The target is the Pathogenicity locus protein.

Target sequence: MPIRSKAKTKTPKLPLTEAERTQLRRAKLLLTEVGSQHPEHLSAQLGTSFERARELIALAAFQSVPSIGPKLAEDLVLLGYYSLSELHGLKGADLIDALEGKYGCQIDPCVEDQLRCVIHHAENPGSDKQWWDFTGERKAYREQHGYPPNRPKPR

Starting binder: ESRAERAVRRFRRRFPNIDEDSFESMRGLLRQILEDLEDSDEDDVDLDYFNFNFAAFKRFMPNADYEEFLEFVQEEGREVAFFRRLRR

In silico complex, binder last:
């Protein structure tokens, strides 16, 4: 069975200000390179705070995961995660439960699949799995364990 | 009714014989696309984004072509600033 080639690196969607876009162009730094930058260096290149640079790096790094888009990357930052390595050993069910707590309402079940996917890629670099490959796992888990008793209401 | 809910309903009408697992995945994918583009204020078309999502769409709808995919996403996303510039 042939080994499947790695997916092409997609360009992350970053919420850059015009000034930040200008500085990236002057530095000749590609958007696909942002996720691998050190925060101190990116902060200096963009003329922004360390915290802003760290956020941009995290958003780019999460979007390097196959099938993961900017909204899920923002959700991970909302939960306080800034790197793939921080996700190692976490459970997708715990992350979606925390995210629903932050939102105060139930979230589309496929978002749990996306969280399971990003954790999987944190633990298995080079995997080609997509978030829809985790739907079966989520359905089985929820059928067996249900949801927390304090789950927010549907929107 | 949210934009995503309308899109899902229109999708089901257009493809009434889709199996339930494929429908669930396509609902999630459509929602992801629309929400990911909601914050876009960019004038430029991001072809890499659409090419990636077309490949995902094709896994569930193998007979779809790129123009059908783009028209479907544009109709469902026409309220997003990004798509207003692409509207034809």
């Amino acid at each position: 069975m042939p080994i499947r080639s790695k997916a092409k690196t997609k360009t992350p969607k970053l919420p850059l200000t015009e000034a930040e876009r200008t500085q990236l162009r002057r530095a000749k730094l590609l958007l696909t390179e942002v996720g691998s930058q050190h925060p101190e260096h990116l902060s200096a290149q963009l003329g922004t705070s360390f915290e802003r640079a760290r956020e941009l790096i995290a958003l780019a790094a999460f979007q390097s995961v196959p099938s993961i888009g900017p909204k899920l990357a923002e959700d991970l930052v909302l939960l306080g995660y800034y790197s793939l390595s921080e996700l190692h050993g976490l459970k997708g069910a715990d992350l979606i439960d925390a995210l629903e707590g932050k939102y105060g309402c139930q979230i589309d079940p496929c978002v749990e699949d996306q969280l399971r996917c990003v954790i999987h890629h944190a633990e298995n670099p080079g995997s080609d799995k997509q978030w829809w490959d985790f739907t079966g796992e989520r359905k089985a888990y929820r059928e067996q364990h249900g949801y927390p008793p304090n789950r927010p209401k549907p929107r | 009714e949210s934009r995503a809910e309308r899109a899902v309903r229109r999708f089901r009408r257009r493809f009434p014989n889709i199996d339930e697992d494929s429908f669930e995945s396509m609902r999630g994918l459509l929602r992801q696309i629309l929400e990911d583009l909601e914050d876009s204020d960019e004038d430029d078309v991001d072809l890499d984004y659409f090419n990636f999502n077309f490949a995902a769409f094709k896994r569930f709808m193998p007979n779809a072509d790129y123009e059908e995919f783009l028209e479907f996403v544009q109709e469902e996303g026409r309220e997003v600033a990004f798509f207003r510039r692409l509207r034809r």

Every structure and every change in binding here is a computed prediction, unconfirmed by measurement.

## Variant 1: S25->I

We begin with S25->I, in the binder's second helix, and this variant is predicted to bind more strongly than the start. Serine only grazes the target's W131 and W132, while isoleucine rests against both and reaches T135. A larger nonpolar side chain probably suits these aromatic rings. Elsewhere, binder E5 gains a salt bridge to target R155, and binder F52 leaves target S67. This becomes the running best.

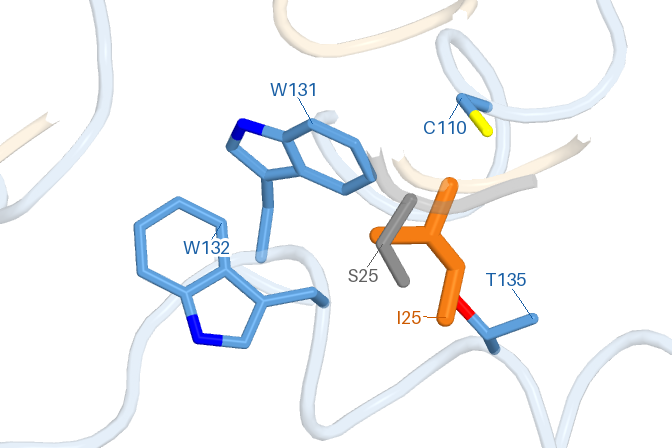
S25->I, with the old side chain in gray, the new in orange, and target residues C110, W131, W132 and T135 in blue. Each close-up shows one of several predicted models, with close polar atoms joined by dashes; the text counts only contacts that most of the models share.

## Variant 2: E24->W and L29->E

The predicted outcome for E24->W with L29->E, both in helix 2, is a large loss against the running best. E24 forms salt bridges with the target's R138 and K139, and L29 lies against its W131 and W132. The variant cannot be placed reliably on the target. Removing a complementary charge could hurt, as could putting a charge beside the tryptophans, but we cannot separate the two.

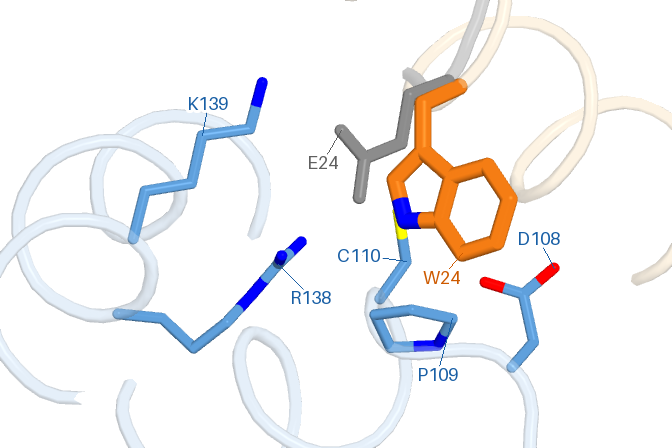
E24->W, with the variant laid onto the earlier pose near target D108, P109, C110, R138 and K139.

## Variant 3: Q32->D

The computed effect of Q32->D, also in helix 2, is sharply reduced binding. Glutamine hydrogen-bonds to the target's S67 backbone and to W131; with aspartate, no trustworthy arrangement emerges. Aspartate is shorter, charged and lacks glutamine's hydrogen-bond donor, so it probably cannot do the same job.

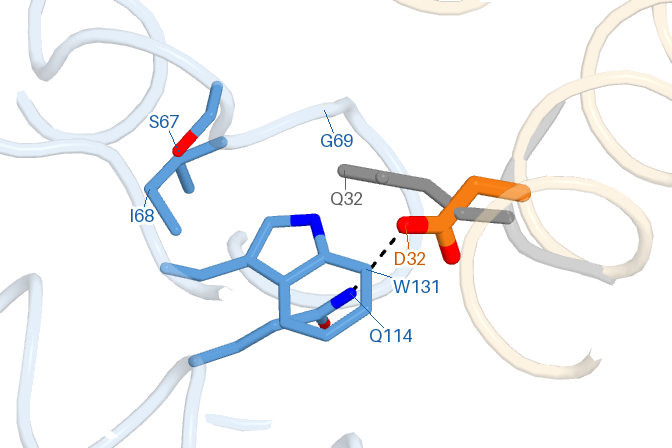
Q32->D beside target S67, I68, G69, Q114 and W131.

## Variant 4: A56->F

With A56->F, in helix 3, the binder is expected to bind far more strongly. Both residues touch the target's W132, though phenylalanine offers a broader surface. Binder L29 leaves the target's tryptophans, while binder Y49 gains contacts with target K13 and P70 and a hydrogen bond to Q63. Some of the benefit may therefore arise away from the swap. We carry F56 forward.

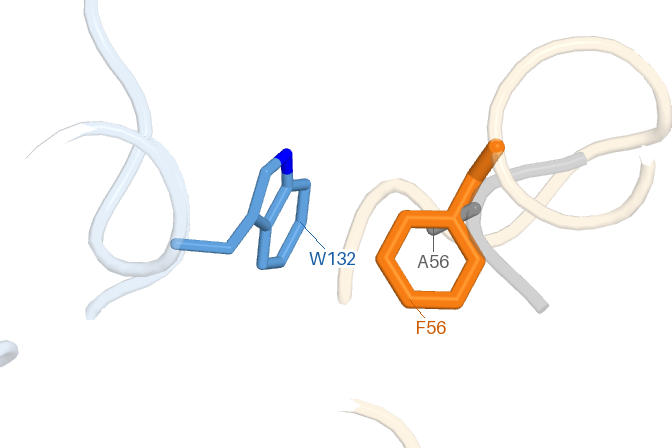
A56->F beside target W132.

## Variant 5: F56->L

Next we assess F56->L, which is predicted to bind far less strongly than the running best. Leucine still meets target W132, but the binder shifts. Its L29 returns to the tryptophans, its I25 loses target W131, and its Y49 loses target K13 and Q63. This partly reverses the previous rearrangement, suggesting that position 56 influences how the whole binder sits.

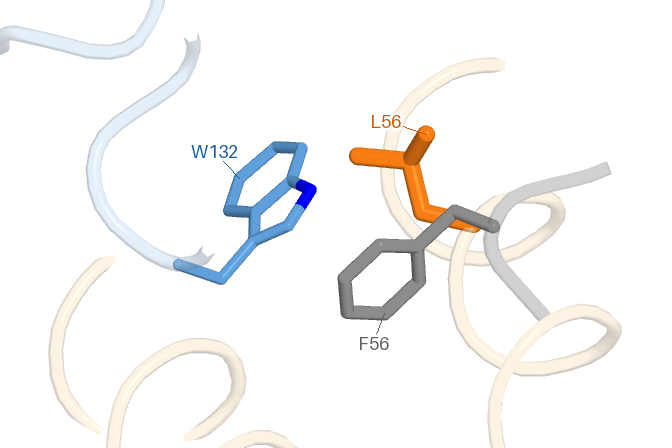
F56->L beside target W132.

## Variant 6: F60->M

For F60->M, further along helix 3, the modelled outcome is a loss. Phenylalanine leans on target W132, whereas methionine finds no lasting partner, and the salt bridge from binder R59 to target D133 disappears. A rigid ring may hold against tryptophan better than a flexible chain does.

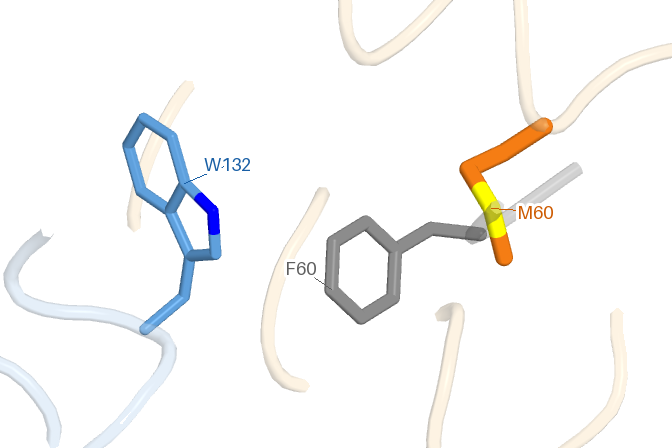
F60->M beside target W132.

## Variant 7: Q32->S and F60->V

Together, Q32->S and F60->V greatly reduce predicted binding. Serine trades glutamine's hydrogen bonds with target S67 and W131 for one with Q114. Valine, like methionine, fails to hold target W132, and binder R59 again loses its salt bridge. Both side chains may be too short, though neither swap is tested alone.

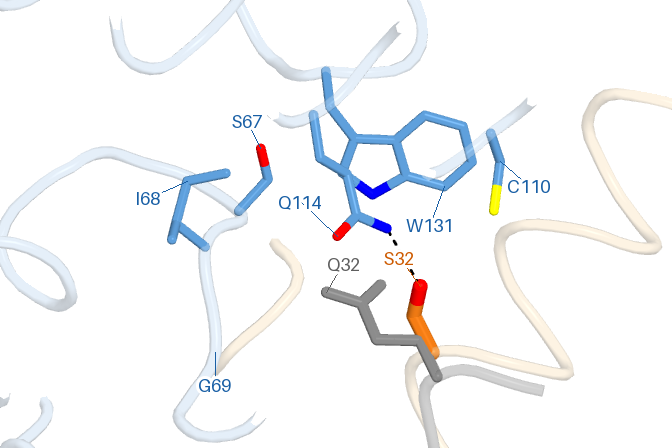
Q32->S among target S67, I68, G69, C110, Q114 and W131.

## Variant 8: D46->Q

If we make the loop swap D46->Q, the binder is expected to bind less strongly. Aspartate forms a salt bridge with target K13, and neutral glutamine keeps no regular contact. Lost charge attraction is the likely cost.

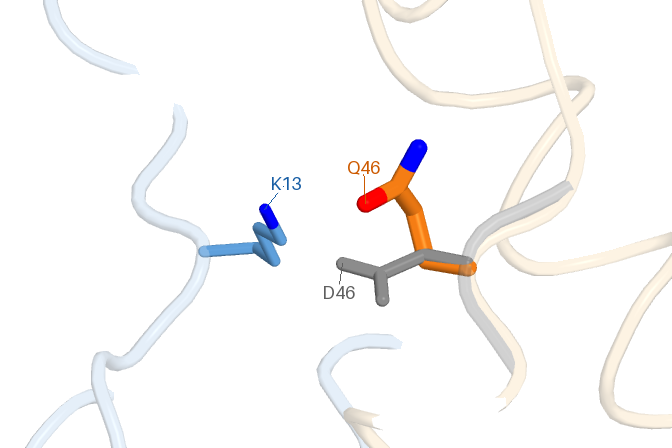
D46->Q near target K13.

## Variant 9: Y49->W

The loop variant Y49->W is computed to bind far less strongly than the running best. Tyrosine nestles among the target's K10, K13, G69 and P70 and hydrogen-bonds to Q63. Tryptophan meets target S67 instead, and the binder moves, separating its N51, R59 and F60 from target Q130, D133 and W132. The bulkier ring, which has no hydroxyl, apparently fits this site poorly.

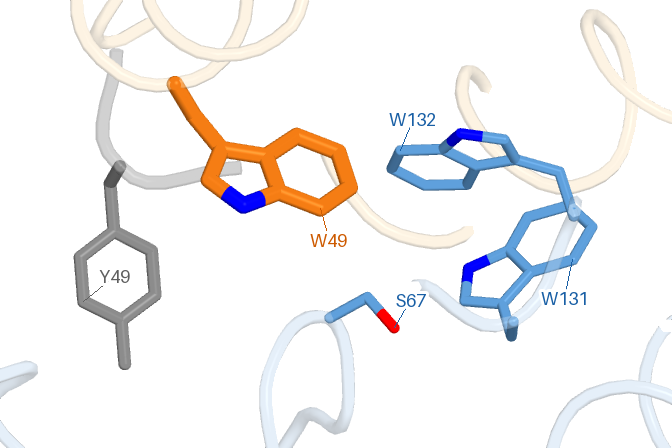
Y49->W, with the old binder laid onto the new pose near target S67, W131 and W132.

## Variant 10: I25->S

The predicted result of I25->S, which restores the starting residue, is a large loss. Isoleucine covers target W131, W132 and T135, while with serine the binder's placement becomes uncertain. Both directions of this swap thus point to the value of nonpolar bulk here.

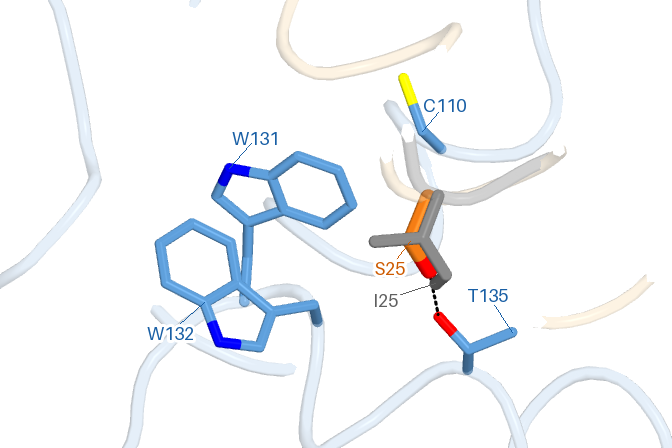
I25->S beside target C110, W131, W132 and T135.

## Variant 11: D44->E and F50->Y

The joint effect of the loop swaps D44->E and F50->Y is improved predicted binding. Position 44 has no persistent target contact either way. F50 brushes target K13, G69 and W132, and Y50 just as lightly brushes S67, G69, P70, Q130 and W132. The firmer gains lie elsewhere: binder L29, F52 and F56 pick up target W131, W132 and Q130, respectively. The loop may settle more favorably, but we cannot credit either swap alone. Both join the running best.

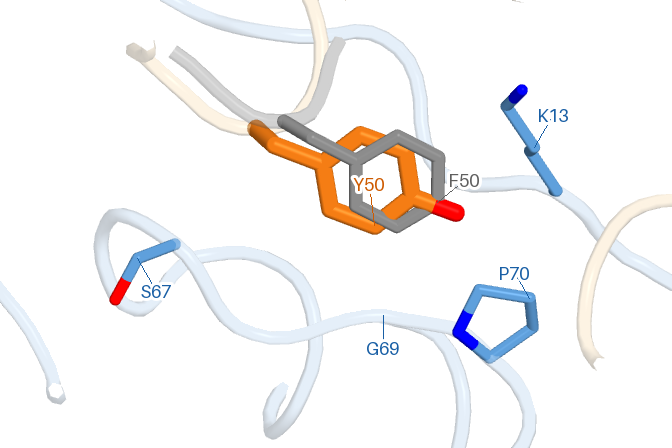
F50->Y near target K13, S67, G69 and P70.

## Variant 12: F56->D

With F56->D, the binder is expected to bind about as strongly as before. Phenylalanine lies against target Q130 and W132; aspartate keeps the W132 contact and adds a hydrogen bond to it. That bond may compensate for the missing ring, an option leucine's side chain lacks. So position 56 need not be aromatic in this setting, although the running best keeps F56.

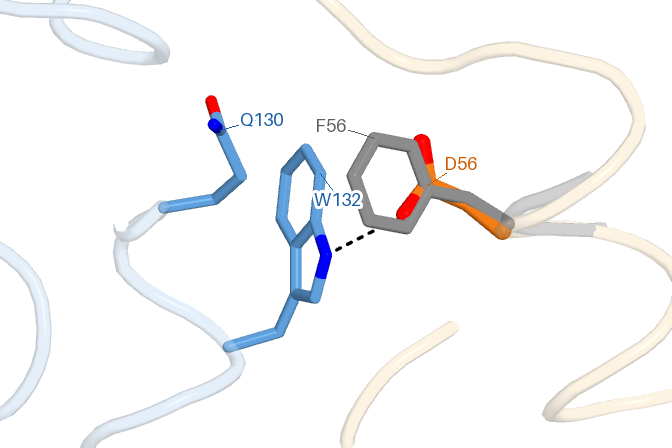
F56->D beside target Q130 and W132.

## Variant 13: F52->W

Back in the loop, F52->W is predicted to bind much less strongly than the running best. Phenylalanine touches target W132, whereas tryptophan turns to target S5 and Q130, hydrogen-bonding to the latter. Binder N51 loses its hold on that same Q130, and binder I25 loses target T135. The larger ring seems to win its contacts at the expense of better ones.

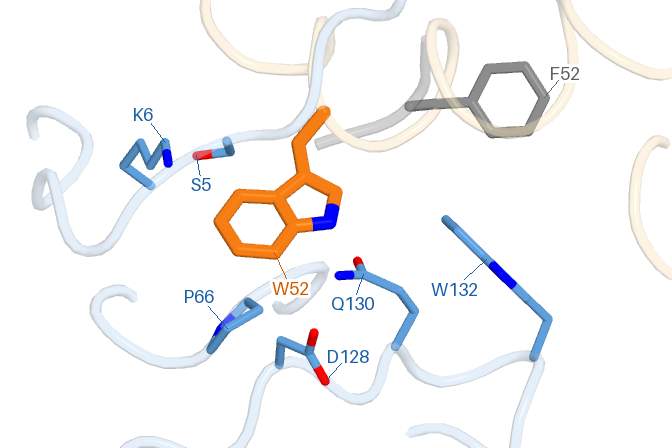
F52->W among target S5, K6, P66, D128, Q130 and W132.

## Variant 14: D48->A

For D48->A, the computed outcome is a large loss. Neither residue consistently touches the target, so direct contacts do not explain it. The binder shifts, however, and neighboring Y49 loses target K10, K13 and Q63. Aspartate may help shape the loop that presents this tyrosine.

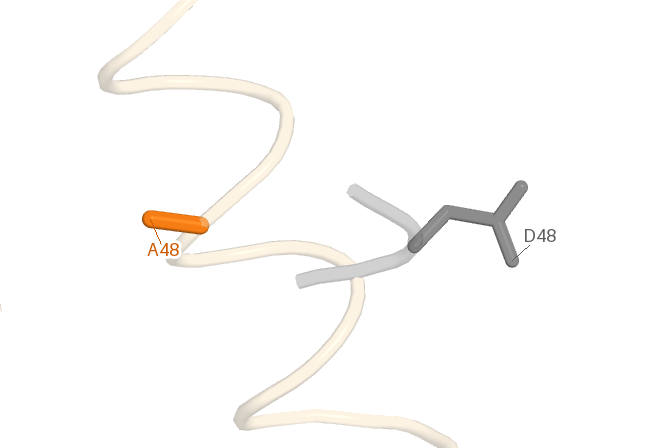
D48->A, with the old binder laid onto the new pose and no target residue close enough to draw.

## Variant 15: E42->D

The loop swap E42->D leaves predicted binding comparable to the running best. Glutamate lies along target K13 and forms a salt bridge with it; the shorter aspartate retains only the bridge. Charge appears to matter more than length here. E42 stays.

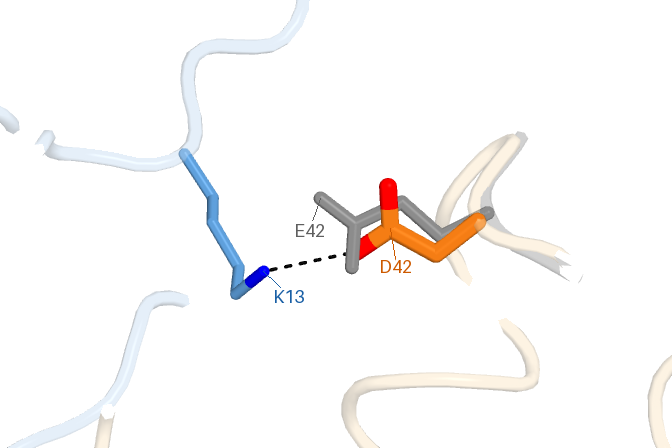
E42->D beside target K13.

## Variant 16: D39->N

If we make D39->N, in helix 2, binding is expected to stay about the same. In the running best, aspartate only skims target K71, and asparagine has no stable partner. There is probably little to lose from so marginal a contact. We keep D39.

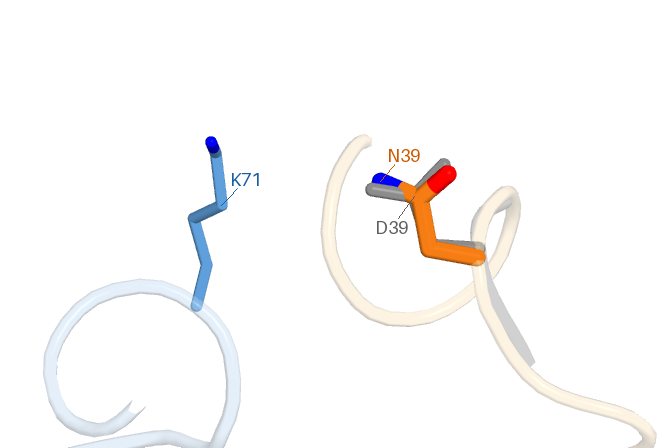
D39->N near target K71.

## Variant 17: E24->P and F56->V

The variant combining E24->P and F56->V is modelled as binding far less strongly. Proline gives up the salt bridges to target R138 and K139, and binder D21 loses K139 too. Valine gives up target Q130 and W132. Proline can also distort a helix, but either swap could be responsible.

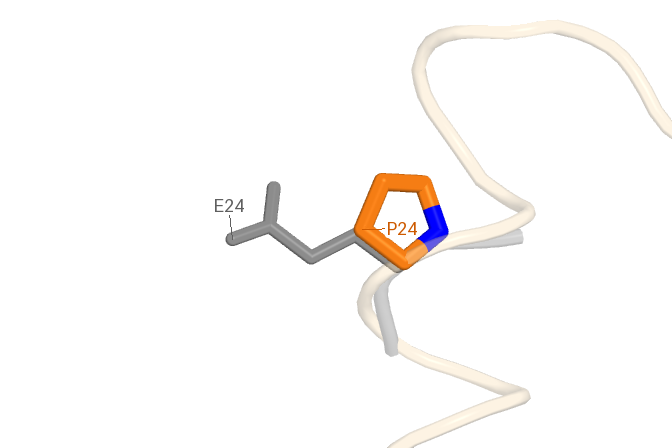
E24->P, with the old binder laid onto the new pose and no target residue near enough to show.

## Variant 18: Y50->H

The predicted outcome for Y50->H is a large loss against the running best. Tyrosine's light contacts, spanning target S67, G69, P70, Q130 and W132, fall away with histidine. Binder I25 also loses target W131 and T135, binder D21 loses target K139, and binder D39 approaches the target's like-charged E74. The smaller, more polar ring may unsettle the fit well beyond its loop.

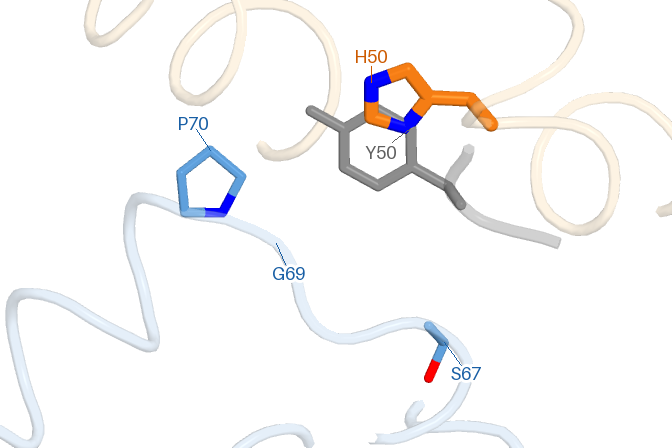
Y50->H near target S67, G69 and P70.

## What the target asks of a binder

The best design overall carries S25->I, A56->F, D44->E and F50->Y. It is predicted to bind far more strongly than the start, and its interface is modelled with confidence.

Final binder: ESRAERAVRRFRRRFPNIDEDSFEIMRGLLRQILEDLEDSDEDEVDLDYYNFNFAFFKRFMPNADYEEFLEFVQEEGREVAFFRRLRR

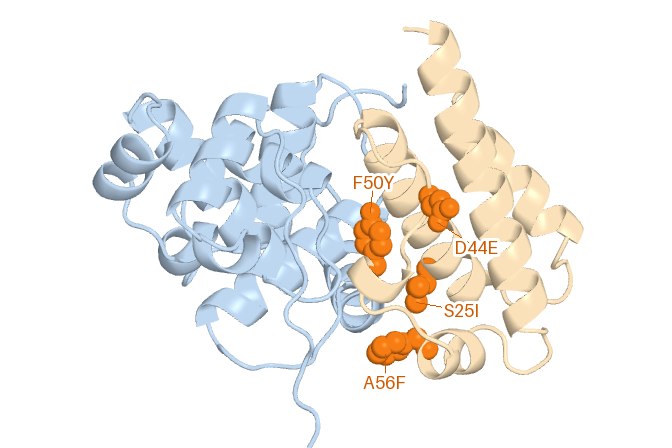
The final complex, with the target in pale blue, the binder in pale orange, and side chains that differ from the start as orange spheres.

The predictions favor a binder that covers the target's W131 and W132, using nonpolar I25 and L29 and phenylalanines at 52, 56 and 60. At binder position 56, a hydrogen-bonding aspartate does about as well, while alanine and leucine fare much worse. In the binder's loop, they favor Y49, which reaches target Q63, with D48 and Y50 on either side, apparently as support.

Around this core, they favor glutamine at binder position 32, bonding to target S67 and W131, and complementary charges. Binder D21 and E24 face the target's R138 and K139 patch, acids at 42 and 46 lie toward target K13, and binder R59 pairs with target D133.

They disfavor serine at binder position 25, shorter side chains at 32, tryptophan at 49 or 52, histidine at 50, and removing the ring at 60. They also caution against treating a residue as free to change because it hardly touches the target: the binder's D39 tolerates asparagine, but its D48 does not tolerate alanine.